Researcher: The target is large ribosomal subunit protein uL23 from the Microgenomates group: MKHVVFKPRISEKSLDLASTGWYTFVVGNNARKEEITKAVNDLYGVTVTDVRTANVVGKERRVGKNRKVLRKSDWKKAFVRLSKGQKIDAFEVTSEGEKKT

The starting antibody Fv, numbered sequentially along each chain, is: VH: EVQLVESGPSLVKPSQTLSLTCSVTGDSVKSSLWNWIRKFPGNKLEFMGYILPKGRTFYKPSLKSRISITRDTSKNQYFLQLNSVTAEDTATYYCARLTRNDNEYEEYMDYWGQGTSVTVSS VL: DIQMTQTTSSLSASLGDGITISCRASQDILSFINWYQQKPDGTVKLLIYYLNDLQSGVPSRFSGSGSGTDYSLTISNLEQEDIATYFCQQYFYTTWTFGGGTKLEIK

Modeller: All structures and outcomes here are computed predictions, not measurements.

Researcher: My colleague expects heavy-chain N103E to bind more poorly than the starting design. Is that so?

Modeller: No, predicted binding is comparable, so N103 stays. This CDR-H3 asparagine makes a backbone hydrogen bond to target W75, while glutamate finds no steady partner. Gains and losses elsewhere may cancel out.

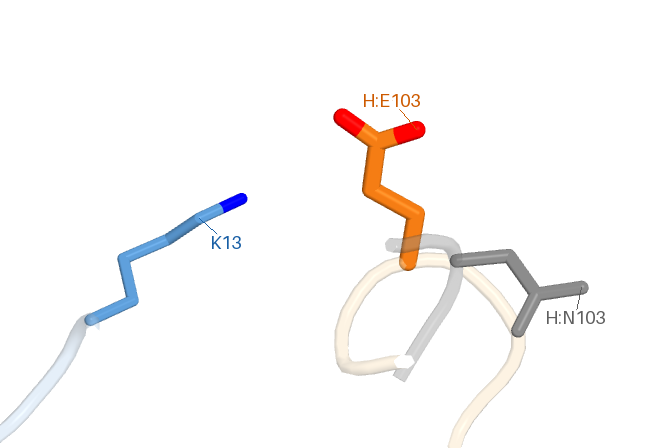
Heavy-chain N103E near target K13, old binder overlaid on the new pose, with the old side chain gray, the new orange and target residues blue. The close-ups each come from a single predicted structure, whose polar contacts are dashed; the text counts only contacts that most of the models share.

Researcher: True or false: heavy-chain T57I makes a weaker binder.

Modeller: False, it is predicted to be stronger and becomes the working design. This CDR-H2 position keeps its backbone pairing with target T94, and isoleucine adds packing against target E96. That glutamate also gains a backbone hydrogen bond with heavy-chain G55 and a salt bridge with heavy-chain R71. The more hydrophobic side chain probably helps settle this stretch of the target.

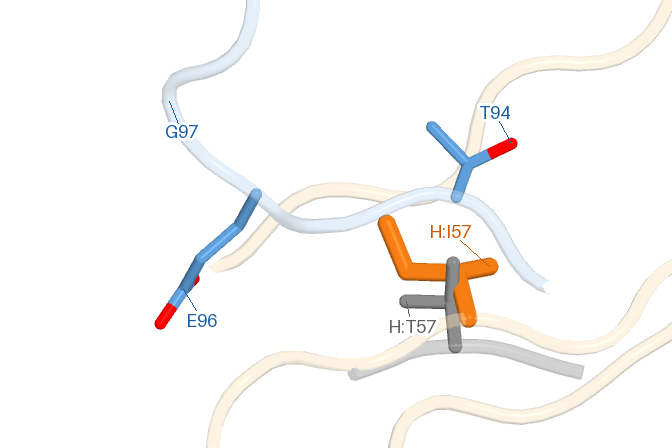
Heavy-chain T57I with target T94, E96 and G97.

Researcher: Does heavy-chain G55V improve affinity?

Modeller: No, predicted affinity drops, so G55 stays. Valine trades the backbone bond to target E96 for packing on G97 and E98. The pose shifts, and E96 loses heavy-chain I57 and R71 as partners. Glycine's small size or backbone freedom seems to suit the earlier arrangement.

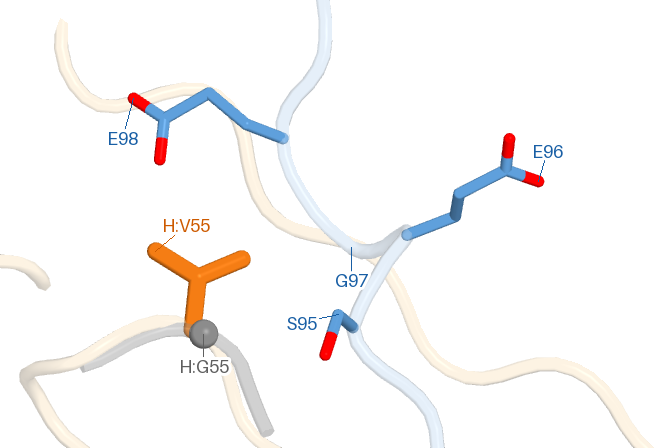
Heavy-chain G55V with target S95, E96, G97 and E98.

Researcher: Where does light-chain L30V land relative to the working design?

Modeller: Below it in the predictions, so we keep leucine. From CDR-L1 it rests against target F6, whereas valine, one carbon shorter, apparently cannot reach that ring.

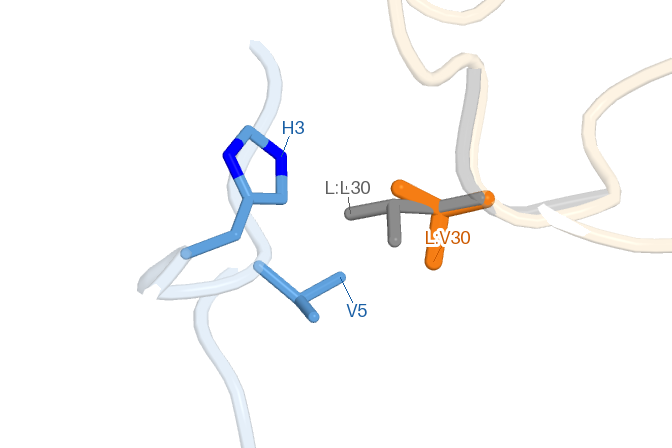
Light-chain L30V with target H3 and V5, old binder overlaid on the new pose.

Researcher: Is light-chain D53G an upgrade or a downgrade?

Modeller: Neither, it is a predicted sideways move and is not kept. Glycine gives up this CDR-L2 aspartate's salt bridges to target R61 and K72. New packing of light-chain F32 and Y50 on target W75 may compensate.

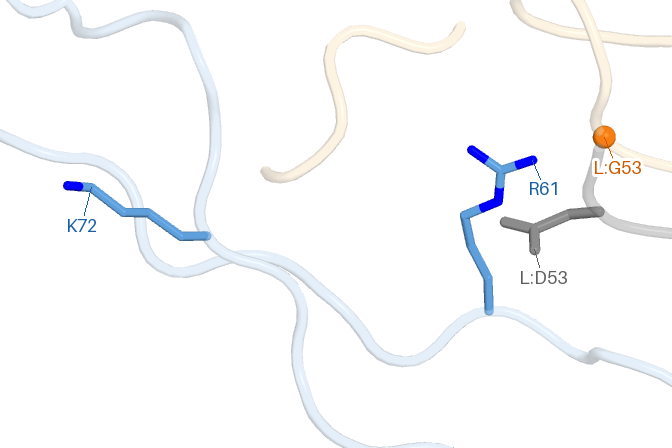
Light-chain D53G with target R61 and K72.

Researcher: Would switching to heavy-chain G55V + heavy-chain E107A + light-chain Y93F improve our binder?

Modeller: No, it is a large predicted setback and is dropped. The pose shifts, and V55 again loses the bond to target E96. Alanine in CDR-H3 removes a salt bridge to target K7, though F93 in CDR-L3 now leans on that lysine. G55V is unfavorable alone, but the further loss cannot be assigned to one replacement.

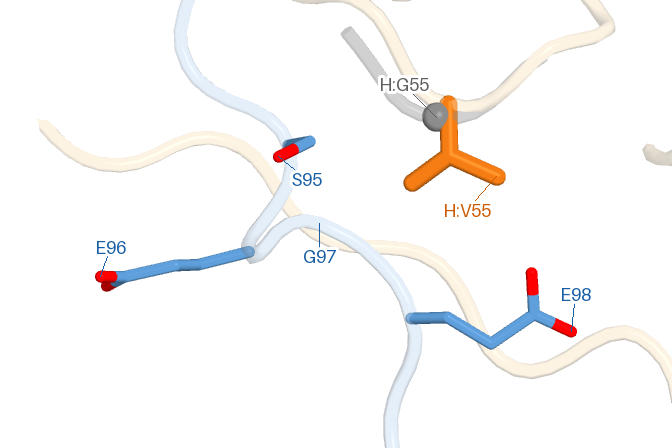
Heavy-chain G55V with target S95, E96, G97 and E98.

Researcher: My colleague thinks light-chain Y93G binds more poorly than the working design. Do you agree?

Modeller: No, computed binding is similar, and Y93 stays. The tyrosine has no steady target contact here and glycine only grazes target K7, so there is presumably little to lose.

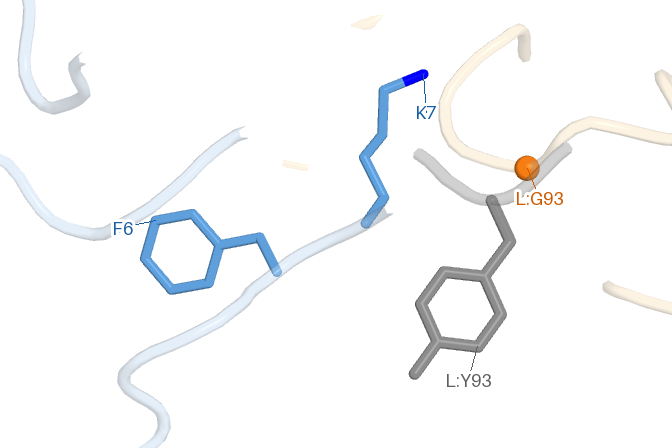
Light-chain Y93G with target F6 and K7.

Researcher: True or false: light-chain Y49F weakens binding.

Modeller: False, predicted binding hardly moves, and we keep Y49. Either ring at this framework position only brushes target R61, so the hydroxyl seems dispensable.

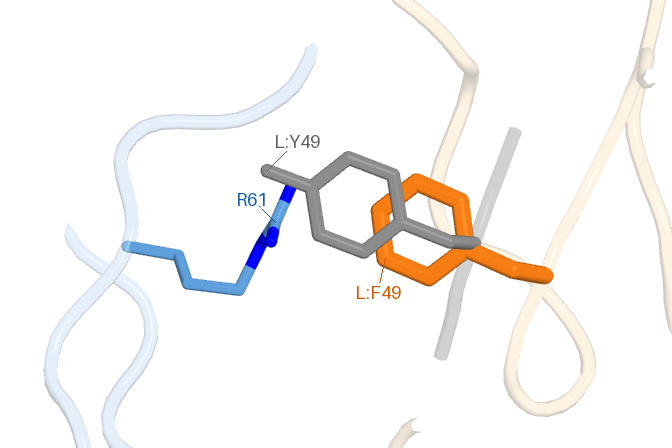
Light-chain Y49F with target R61.

Researcher: Does heavy-chain N103E + heavy-chain Y105L + light-chain F92V raise affinity?

Modeller: Yes, predicted affinity improves, and all three enter the working design. In CDR-H3, L105 keeps tyrosine's contact with target W75 and adds V26, a plausible hydrophobic fit. E103 stays at the fringe of the interface, and V92 in CDR-L3 largely gives up phenylalanine's packing on target F6. Heavy-chain E104 gains a backbone hydrogen bond to target R9. N103E alone was neutral earlier, and the others are not isolated, so credit goes to the set.

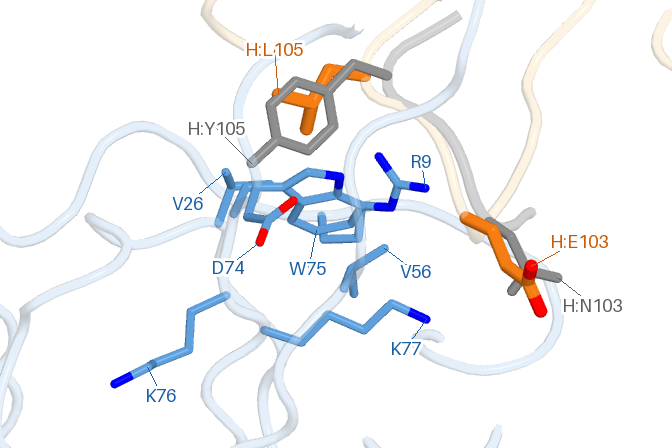
Heavy-chain Y105L + N103E with target R9, V26, V56, D74, W75, K76 and K77.

Researcher: How does heavy-chain E107S compare with the working design?

Modeller: It is predicted to fall below it, so E107 stays. Short, neutral serine loses the salt bridge to target K7 and nothing else changes, suggesting that this charge pair matters.

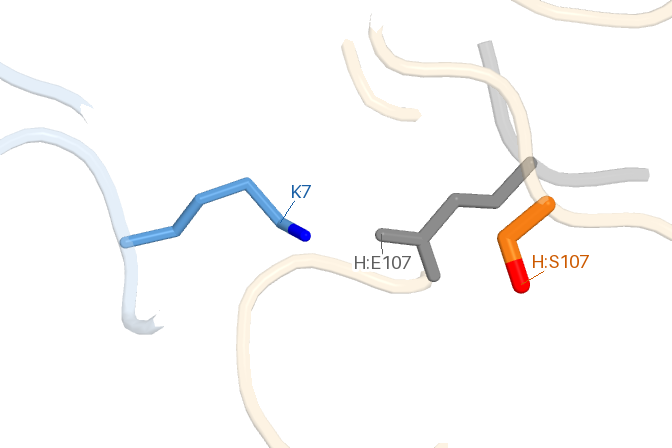
Heavy-chain E107S with target K7.

Researcher: For binding, is heavy-chain Y59I an upgrade or a downgrade?

Modeller: A predicted downgrade, so we keep Y59. This CDR-H2 tyrosine only skims target T94, and isoleucine has no steady contact. So small a difference does not explain the drop.

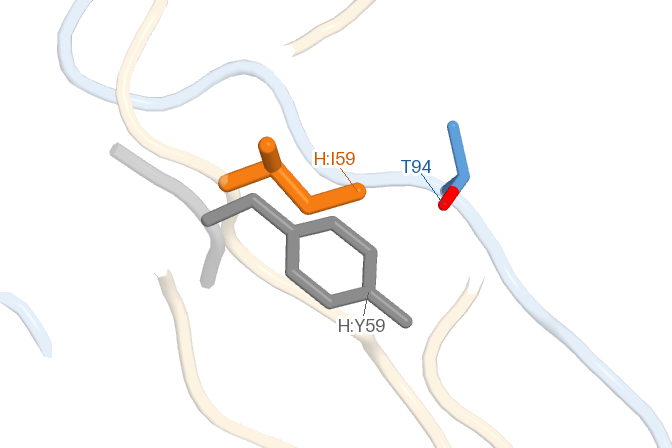
Heavy-chain Y59I with target T94.

Researcher: Would adopting heavy-chain K54N improve our binder?

Modeller: No, it is a predicted setback, and K54 stays. Asparagine keeps this CDR-H2 position's backbone bond and packing with target E12 but loses the salt bridge to D16. Heavy-chain R56 also loses its bonds to E12. A long, positive side chain appears to suit this acidic helix.

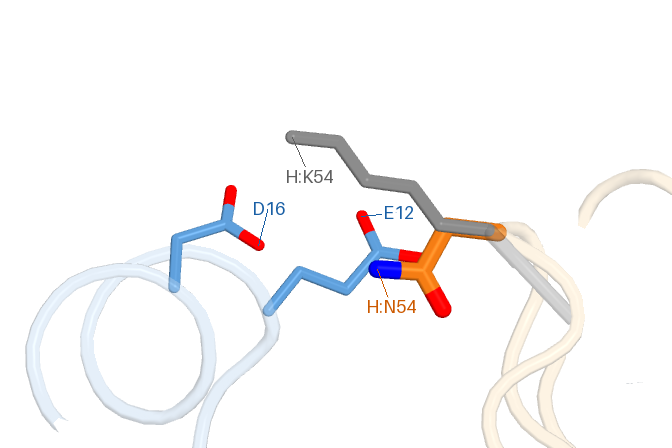
Heavy-chain K54N with target E12 and D16.

Researcher: Is my colleague right that light-chain L30F binds more poorly than the working design?

Modeller: No, it is predicted to bind more strongly and is carried forward. Leucine and phenylalanine both sit against target H3 and F6, so no partner is added. The larger, flat ring may cover those rings better, consistent with the loss on shrinking to valine.

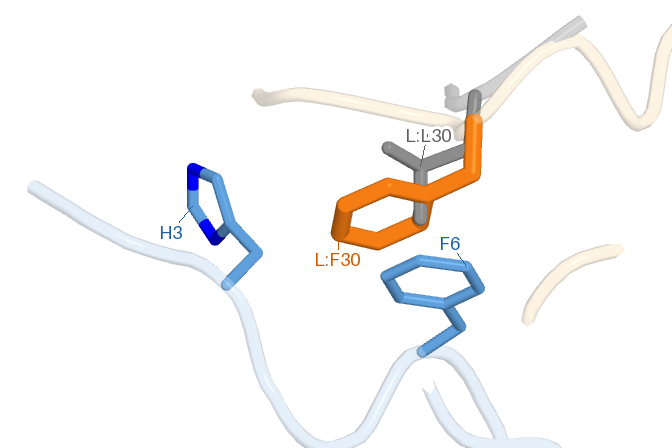
Light-chain L30F with target H3 and F6.

Researcher: True or false: heavy-chain R56S + heavy-chain I57L + light-chain T94Y makes a weaker binder.

Modeller: True, it is predicted to be far weaker and is dropped. Serine loses the CDR-H2 arginine's salt bridges to target E12 and D16 and most of its contact with L15 and V93. L57 touches target T94 but loses the backbone pairing. In CDR-L3, Y94 trades target I10 for F6, K7 and P8, and the pose shifts. Disruption of CDR-H2 is a plausible cause, though no replacement is isolated.

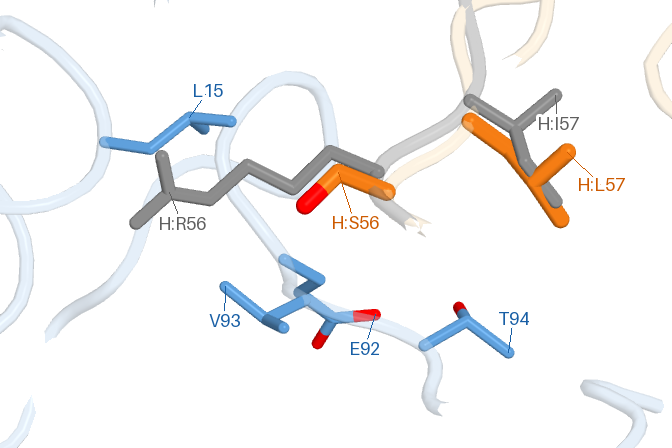
Heavy-chain R56S + I57L with target L15, E92, V93 and T94, old binder overlaid on the new pose.

Researcher: Does heavy-chain R100Q improve affinity?

Modeller: No, predicted affinity is steady, and R100 stays. Glutamine keeps this CDR-H3 position's hydrogen bond to the backbone of target I10, while its packing moves from I10 to S11. A neutral donor seems sufficient.

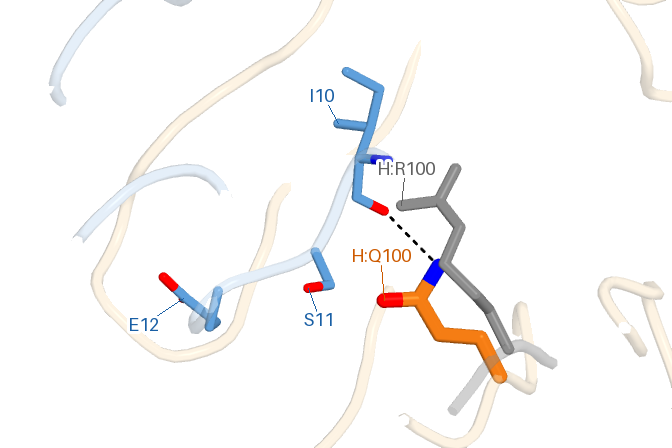
Heavy-chain R100Q with target I10, S11 and E12.

Researcher: Where does heavy-chain R56Y + heavy-chain L105E + light-chain Y93S land?

Modeller: On par in the predictions, so the working design stands. Y56 loses arginine's salt bridges but still covers target L15 and V93 and hydrogen-bonds to D16. E105 retains target V26 and W75 and adds salt bridges to K7 and R9. S93 loses the contact tyrosine now has with target P8. These effects may offset one another.

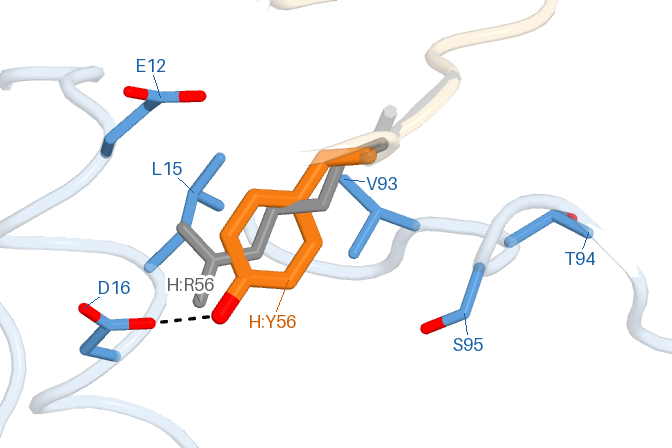
Heavy-chain R56Y with target E12, L15, D16, V93, T94 and S95.

Researcher: Which design is best overall?

Modeller: The one with heavy-chain T57I + N103E + Y105L and light-chain L30F + F92V. It is predicted to bind far better than the start, with a confidently modelled interface: VH: EVQLVESGPSLVKPSQTLSLTCSVTGDSVKSSLWNWIRKFPGNKLEFMGYILPKGRIFYKPSLKSRISITRDTSKNQYFLQLNSVTAEDTATYYCARLTRNDEELEEYMDYWGQGTSVTVSS VL: DIQMTQTTSSLSASLGDGITISCRASQDIFSFINWYQQKPDGTVKLLIYYLNDLQSGVPSRFSGSGSGTDYSLTISNLEQEDIATYFCQQYVYTTWTFGGGTKLEIK

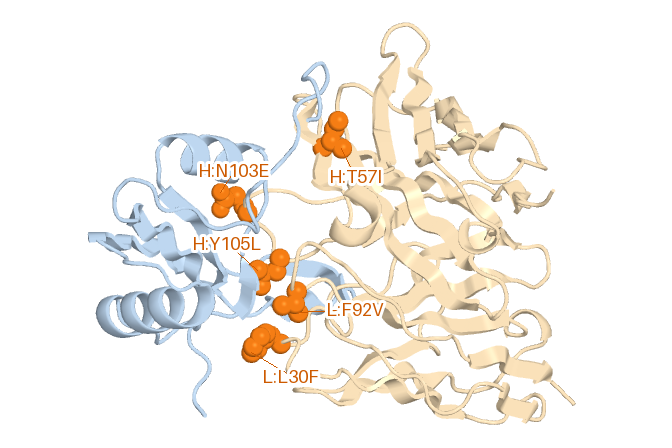
The final complex, with the target pale blue, the binder pale orange and side chains that differ from the start as orange spheres.

Researcher: What does this target want from a binder?

Modeller: The predictions favor a CDR-H2 that pairs with the backbone of target T94 and E96, using glycine at heavy-chain 55 and isoleucine at 57, with tyrosine kept at 59. Target E12 and D16 suit lysine at heavy-chain 54 and a large polar side chain at 56 that also covers target L15 and V93.

In CDR-H3, they favor glutamate at 107 for target K7 and a hydrogen-bond donor at 100 for the target I10 backbone. Position 105 lies against target V26 and W75, though leucine there is supported only in combination. At light-chain 30, an aromatic ring suits target H3 and F6. Light-chain 49, 53 and 93 tolerate the single replacements tried.

The predictions argue against valine at heavy-chain 55, shrinking light-chain 30, removing the charge at heavy-chain 54 or 107, and combinations that break CDR-H2's backbone pairing.